# A nanobody interface with an mRNA interferase

The target is an mRNA interferase from Verrucomicrobiota, possibly a single domain of it. All structures and outcomes here are computed predictions; none comes from an assay.

Target sequence: MNPSVITKINSFEVWLADFGFIGKIRPVLILSIPQENDARNLVVVLPLTSQIRGLRGEVNIGKPKWLPKQSAVNIQGIASIDANKLVRKMGKLTDSQITNIKEKLCEYLSL

Starting nanobody: QVQLVESGGGSVQAGGSLRLSCAASGYTDGIYAIGWFRQAPGKEREGVAALYPDYDYAYYADSVKGRFTVSLDNAKNTVYLQMNSLKPEDTALYYCAALLRSKADGPITLSYFYWGQGTQVTVSA

Predicted complex (target, then binder):
């Protein structure tokens, strides 16, 4: 990843990601990004889903203007990905949404 | 129901160009992805290029990046595949395909796509 691209990615932004399969283009929420001295050049993300079940592991974020559908953050789908998979920034969550996601993530991970 | 009609296939020598067209109609749900697959004899159908209108994004298979361009004319509901610098390995039956938003949230299989009948592209050495 180009270092200038890495410095443009911030935690709790939502980015469009391309996973290389036709039909596998979806938004992801950025949790962590690589720093200069990190062991690996990876981005930790939570995928977004419009298949909202209202169950544990989901955090509903509504339909902000920069998303095409009502969406939730899927905590169960937590993953690390190559930053090269990120296409573009779509938007960012509100402060209240960020707080809620942090709480639910800690609860889900027993932290 | 969704109908996809391809045209523009044919025979061309290596290094040549072709432009495929796909007229789309009959959909009531939003389109998640629309684009092109191809199938060479004895091989599985593979994705070539697709547009994702909600995200203003175009996907290309590695084998065609820099040579093929997918585009959409919204006024005509027509998707195009401009194929430049064609190689014999591009020889295949090319299908227009569309995936509706309602089928795109979970795992995606080829059976969820609507398909055209295909248009043959033959590239001679």
């Amino acid at each position: 990843m180009n270092p200038s691209v890495i410095t443009k990615i911030n935690s709790f932004e939502v980015w469009l990601a391309d996973f290389g399969f036709i039909g596998k283009i979806r938004p992801v929420l950025i949790l962590s990004i690589p720093q200069e001295n990190d062991a690996r050049n990876l981005v930790v993300v939570l995928p977004l889903t419009s298949q909202i079940r209202g169950l544990r592991g989901e955090v509903n974020i509504g339909k902000p203007k920069w998303l095409p559908k009502q969406s939730a953050v899927n905590i169960q789908g937590i993953a690390s990905i190559d930053a090269n998979k990120l296409v573009r920034k779509m938007g960012k969550l509100t402060d209240s949404q960020i707080t809620n996601i942090k709480e639910k993530l800690c609860e889900y991970l027993s932290l | 129901q969704v109908q996809l009609v391809e045209s523009g296939g044919g025979s061309v020598q290596a290094g040549g160009s072709l432009r495929l067209s796909c007229a789309a109609s009959g959909y009531t749900d939003g389109i998640y992805a629309i684009g092109w697959f191809r199938q060479a004899p004895g091989k599985e159908r593979e994705g070539v290029a697709a547009l994702y209108p909600d995200y203003d994004y175009a996907y290309y298979a590695d084998s065609v990046k820099g040579r093929f361009t997918v585009s959409l004319d919204n006024a005509k509901n027509t998707v195009y595949l401009q194929m430049n610098s064609l190689k014999p390995e591009d020889t295949a039956l090319y299908y227009c395909a569309a995936l509706l938003r309602s089928k795109a949230d979970g795992p995606i299989t080829l059976s969820y796509f609507y398909w055209g009948q295909g248009t043959q592209v033959t590239v001679s050495a």

Residues are numbered sequentially along each chain, not by an antibody scheme.

The nanobody's CDR2 lies against the target's strands, with Tyr55 and Tyr57 sharing a largely hydrophobic surface around target Leu16. The target's Gly20–Lys24 loop meets binder Phe37, Tyr52, Tyr59, Ile108 and Phe113, while Tyr32 of CDR1 hydrogen-bonds to the backbone of target Ile25. Further out, CDR3 touches target Gln51 and Lys69. Each variant is made from, and compared with, the best design so far, called the incumbent.

## CDR2 and the target's strands

The first variant, Y57F with D105S, is about level with the start by the score, so the start stays. Phe57 still rests on target Leu16, Asp18, Ile25 and Val87 but loses the hydrogen bond to Asp18. Ser105 keeps the contact with target Gln51, and binder Gly106 gains a backbone bond to target Arg26. The tyrosine hydroxyl seems dispensable, unless the CDR3 change compensates.

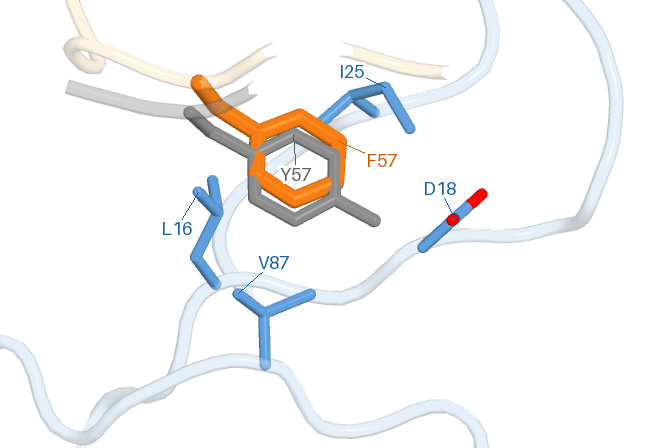
Y57F is shown with the old side chain in gray, the new in orange, and target Leu16, Asp18, Ile25 and Val87 in blue. Only one of the repeated predictions is pictured each time, with dashes for its possible hydrogen bonds; a bond that most other predictions lack is treated as absent in the text.

With Y52K, the nanobody is expected to be a much weaker binder. Tyr52 lies on target Gly23 and Ile25 and hydrogen-bonds to the Gly23 backbone, whereas lysine yields no reliable placement of the binder. A flexible cation probably suits this spot poorly, near target Lys24 and Arg26.

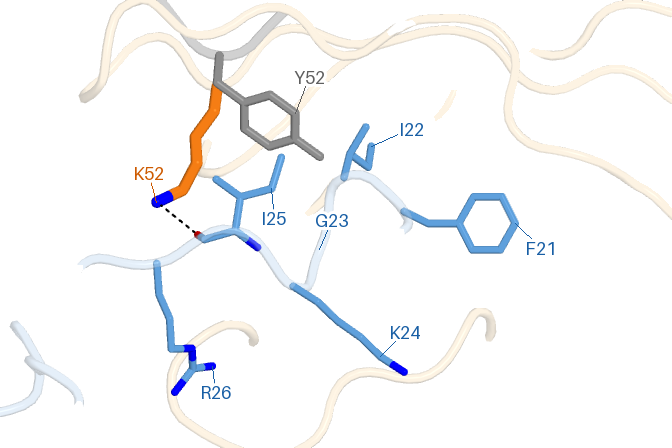
Y52K is shown beside the target stretch from Phe21 to Arg26.

Y55R is far inferior by the score. Tyr55 nestles among target Leu16, Pro27, Pro68 and Met90, its backbone bonded to Arg88. With arginine the complex cannot be modelled confidently, plausibly because a charge replaces a ring in nonpolar surroundings.

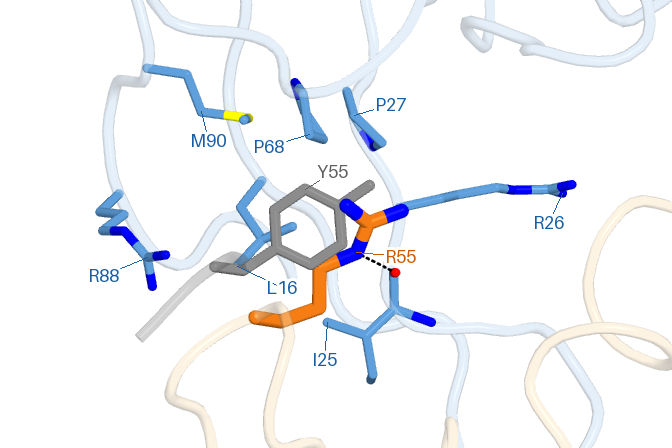
Y55R is shown among target Leu16, Pro27, Pro68, Arg88 and Met90.

Pairing D54A with Y57N is also expected to give a much weaker binder. Asp54 had touched target Pro68, and the variant has no dependable pose. Losing the broad ring at 57 is a likely cause, though the replacements cannot be separated.

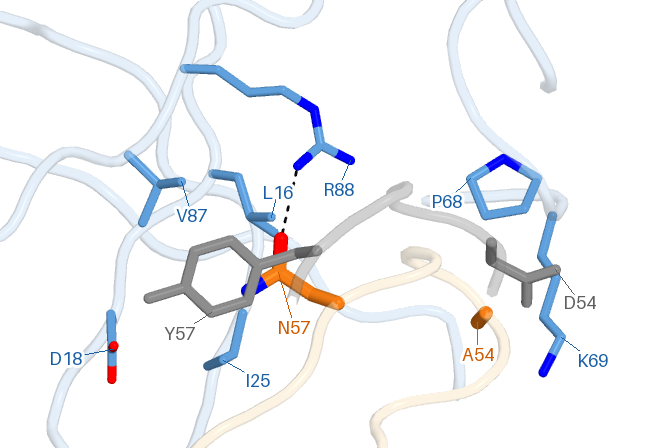
Y57N and D54A are shown with target Leu16, Asp18, Ile25, Pro68 and Val87.

By the score, Y55P is far inferior, and its placement is uncertain. Proline removes the aromatic ring and constrains the backbone, which may disturb the bond to target Arg88.

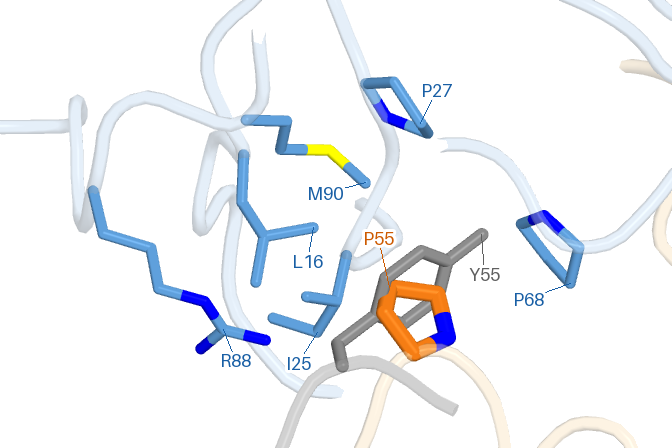
Y55P is shown near target Leu16, Pro27, Pro68, Arg88 and Met90.

Y52K together with I108L is expected to be a much weaker binder. Both original residues touch target Gly23, and again no convincing complex emerges. Since Y52K alone does the same, little is learned about Leu108.

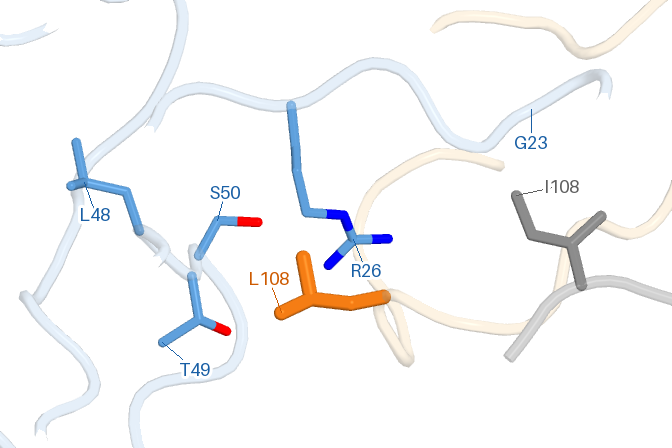
I108L is shown near target Gly23, Arg26 and Leu48, with the variant laid onto the earlier design's pose.

## CDR3 and the target's loops

The variant with K103Y and A104S is superior by the score and becomes the incumbent. The contacts do not explain why: position 103 makes no consistent contact before or after, position 104 still only grazes target Arg26, and binder Arg101 leaves target Lys69. Removing a positive charge may help on this basic surface, but neither replacement is tested alone.

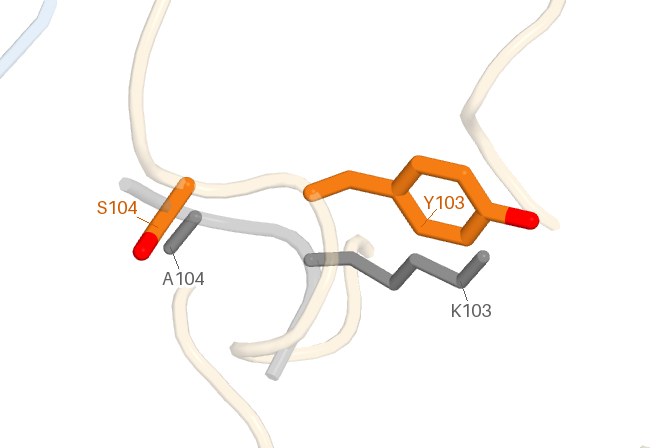
K103Y and A104S are shown, with no target residue near enough to draw.

Adding R101K and S104D gives what is expected to be a weaker binder. The pose shifts, and Asp104 hydrogen-bonds to target Thr49 and Ser50, while Lys101 brushes Ser50, Gln51 and Lys69. Binder Asp105 also forms a salt bridge with target Arg53. These added polar contacts bring no net benefit in the new pose.

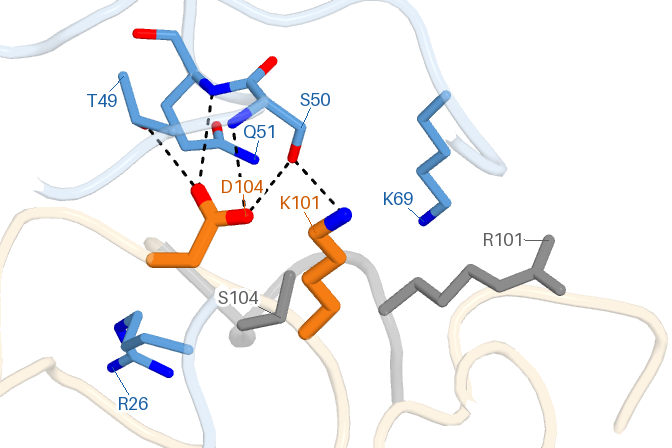
S104D and R101K are shown with target Arg26, Thr49, Ser50, Gln51 and Lys69, the old binder laid onto the new pose.

Y32R with A50L is inferior by the score. Arg32 gives up the tyrosine's bond to the backbone of target Ile25 and brings a positive charge close to target Arg26. Repulsion is a reasonable explanation, although Leu50, which like the alanine makes no lasting contact, could contribute.

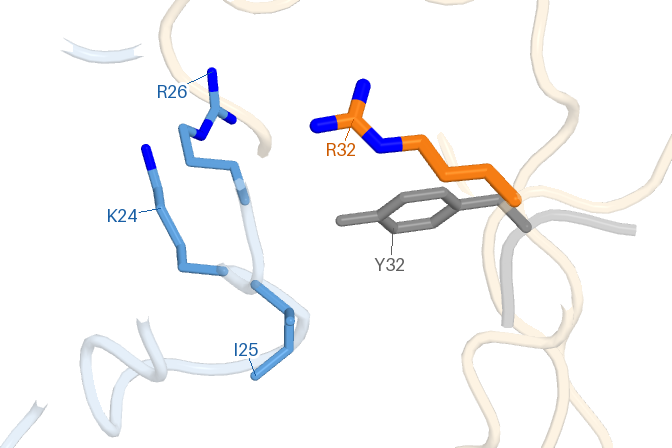
Y32R is shown beside target Lys24, Ile25 and Arg26.

Y52H is expected to be a stronger binder and is carried forward. In the incumbent, Tyr52 only rests on target Ile25. Histidine keeps that contact and restores the hydrogen bond to the Gly23 backbone. A compact ring that can donate a hydrogen bond appears to fit better than either tyrosine or lysine.

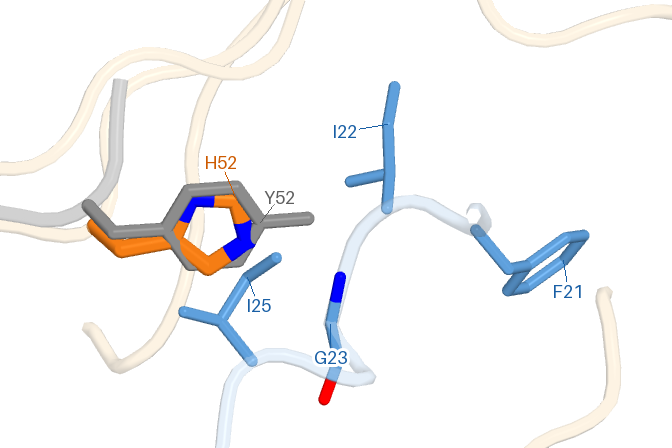
Y52H is shown with target Phe21, Ile22, Gly23 and Ile25.

The CDR3 replacement F113Y is far inferior by the score. Phe113 contacts target Phe21 and Ile22, while tyrosine bonds to the Ile22 backbone and loses Phe21. Neighbouring contacts rearrange, with binder Ile108 leaving target Gly23 and Leu99 reaching it. The hydroxyl may disrupt a close hydrophobic fit that is worth more than its new bond.

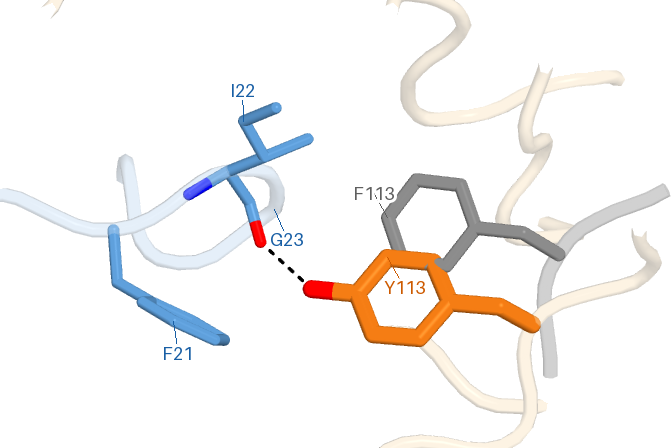
F113Y is shown against target Phe21, Ile22 and Gly23.

## The Leu16 surface and its surroundings

A variant carrying Y57D and L99P is expected to be a much weaker binder. No trustworthy pose results. Aspartate removes the ring and would put a negative charge beside target Asp18, while proline could distort CDR3 where Leu99 skims target Gly23. Either might be responsible.

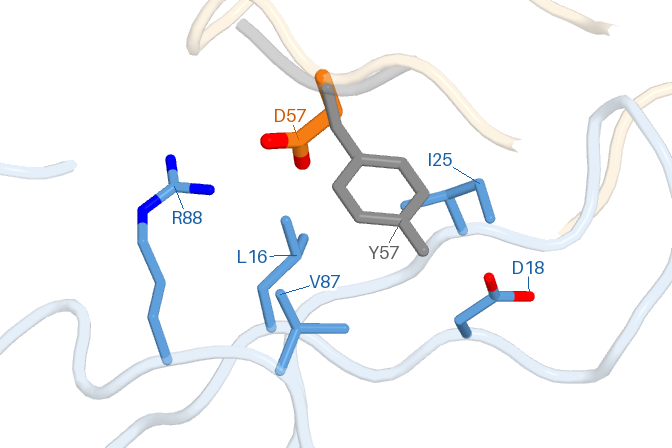
Y57D is shown near target Leu16, Asp18, Ile25 and Val87, with the variant laid onto the earlier design's pose.

Y55F is superior by the score and takes over as the incumbent. Phe55 retains all of the tyrosine's contacts, including the backbone bond to target Arg88, and adds Ile25. New hydrogen bonds also link binder Tyr32, Ser102 and Tyr103 to target Gly23, Gln51 and Ser50, respectively. Taken with the arginine and proline variants, this suggests the site prefers a nonpolar ring.

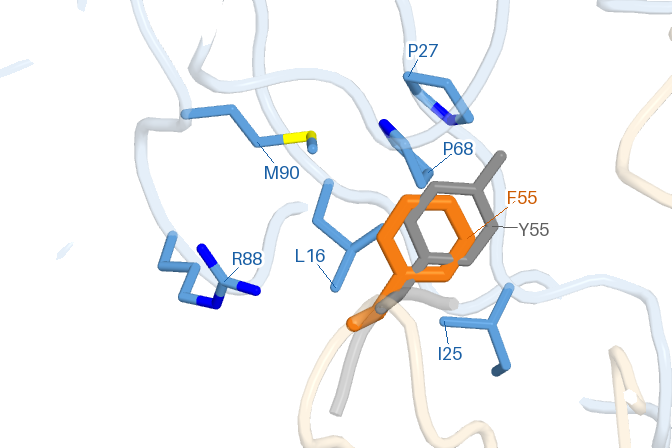
Y55F is shown among target Leu16, Ile25, Pro27, Pro68, Arg88 and Met90.

With A33N in CDR1, the design is expected to be a much weaker binder. Both side chains make only glancing contact with target Ile22 and Gly23. However, binder His52 and Ser102 lose their bonds to target Gly23 and Gln51, and Asp105 leaves target Pro47. The larger, polar residue may unsettle the neighbouring loops.

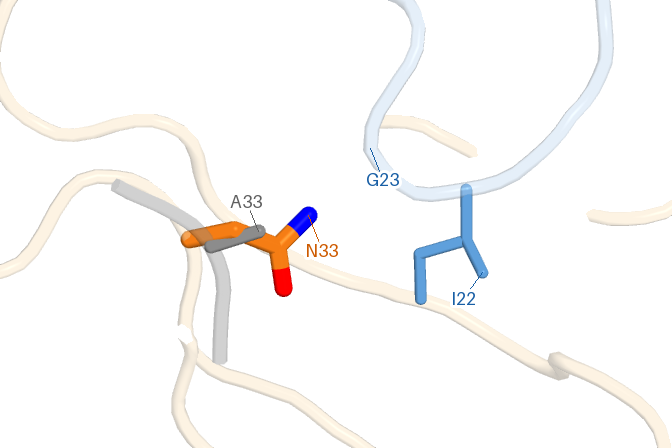
A33N is shown next to target Ile22 and Gly23.

Y57L with D105Q is far inferior by the score. Leu57 keeps only Ile25 of the tyrosine's target partners, and Gln105 stays on target Pro47 but loses the aspartate's hydrogen bond to Asn74. Binder Tyr59 also loses its bond to target Gly20. Leucine may be too small to cover this surface, though both sites lose contacts.

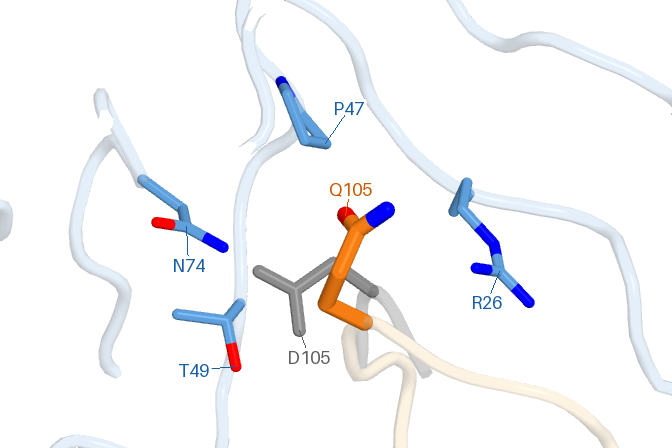
D105Q is shown with target Arg26, Pro47, Thr49 and Asn74.

Combining Y57N and S104W is expected to give a much weaker binder. Trp104 spreads over target Arg26, Pro27, Leu48–Ser50, Pro68, Lys69 and Ser71, much more than the serine covers. Meanwhile Asn57 loses target Asp18 and Val87, and binder Tyr59 pulls away from target Gly20 and Phe21. The CDR2 losses may outweigh the CDR3 gains, but tryptophan's own effect is unknown.

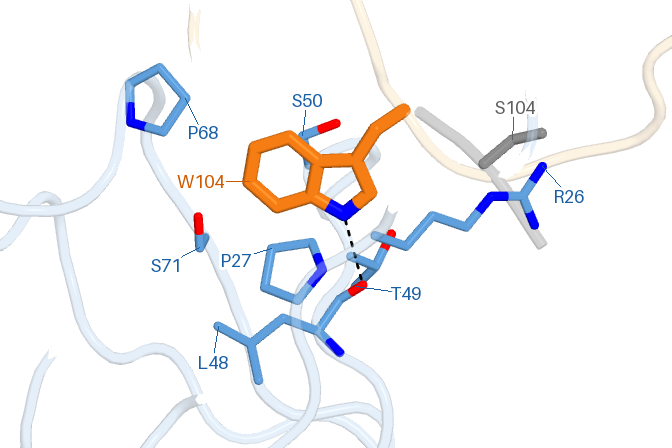
S104W is shown with target Arg26, Pro27, Leu48, Thr49, Ser50, Pro68 and Ser71, the old binder laid onto the new pose.

## The complete interface

The best design carries Y52H, Y55F, K103Y and A104S. It is expected to be a much stronger binder than the start, and its interface is predicted with confidence.

Final nanobody: QVQLVESGGGSVQAGGSLRLSCAASGYTDGIYAIGWFRQAPGKEREGVAALHPDFDYAYYADSVKGRFTVSLDNAKNTVYLQMNSLKPEDTALYYCAALLRSYSDGPITLSYFYWGQGTQVTVSA

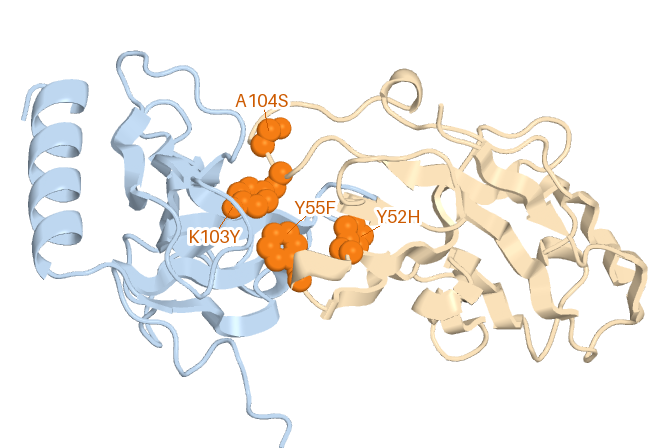
The final complex is shown with the target in pale blue, the binder in pale orange and the changed side chains as orange spheres.

On the target's Leu16 surface, the predictions favor aromatic rings at binder positions 55 and 57. Phenylalanine does best at 55. At 57, tyrosine and probably phenylalanine serve, whereas every nonaromatic replacement, always paired with another, fares badly.

Along the target's Gly20–Ile25 stretch, they favor backbone hydrogen bonds from binder Tyr32, His52 and Tyr59, a small Ala33, and a nonpolar Phe113 against target Phe21 and Ile22. In the final model, CDR3 extends the interface: Tyr103 now lies against target Pro27, Leu48–Ser50, Pro68 and Lys69 and hydrogen-bonds to Ser71, while Ser104 and Asp105 bond to target Arg26 and Asn74, respectively.

The predictions argue against lysine at 52, arginine at 55 and probably 32, proline at 55, asparagine at 33 and tyrosine at 113. They favor preserving the ring contacts and backbone bonds over adding contacts elsewhere at their expense.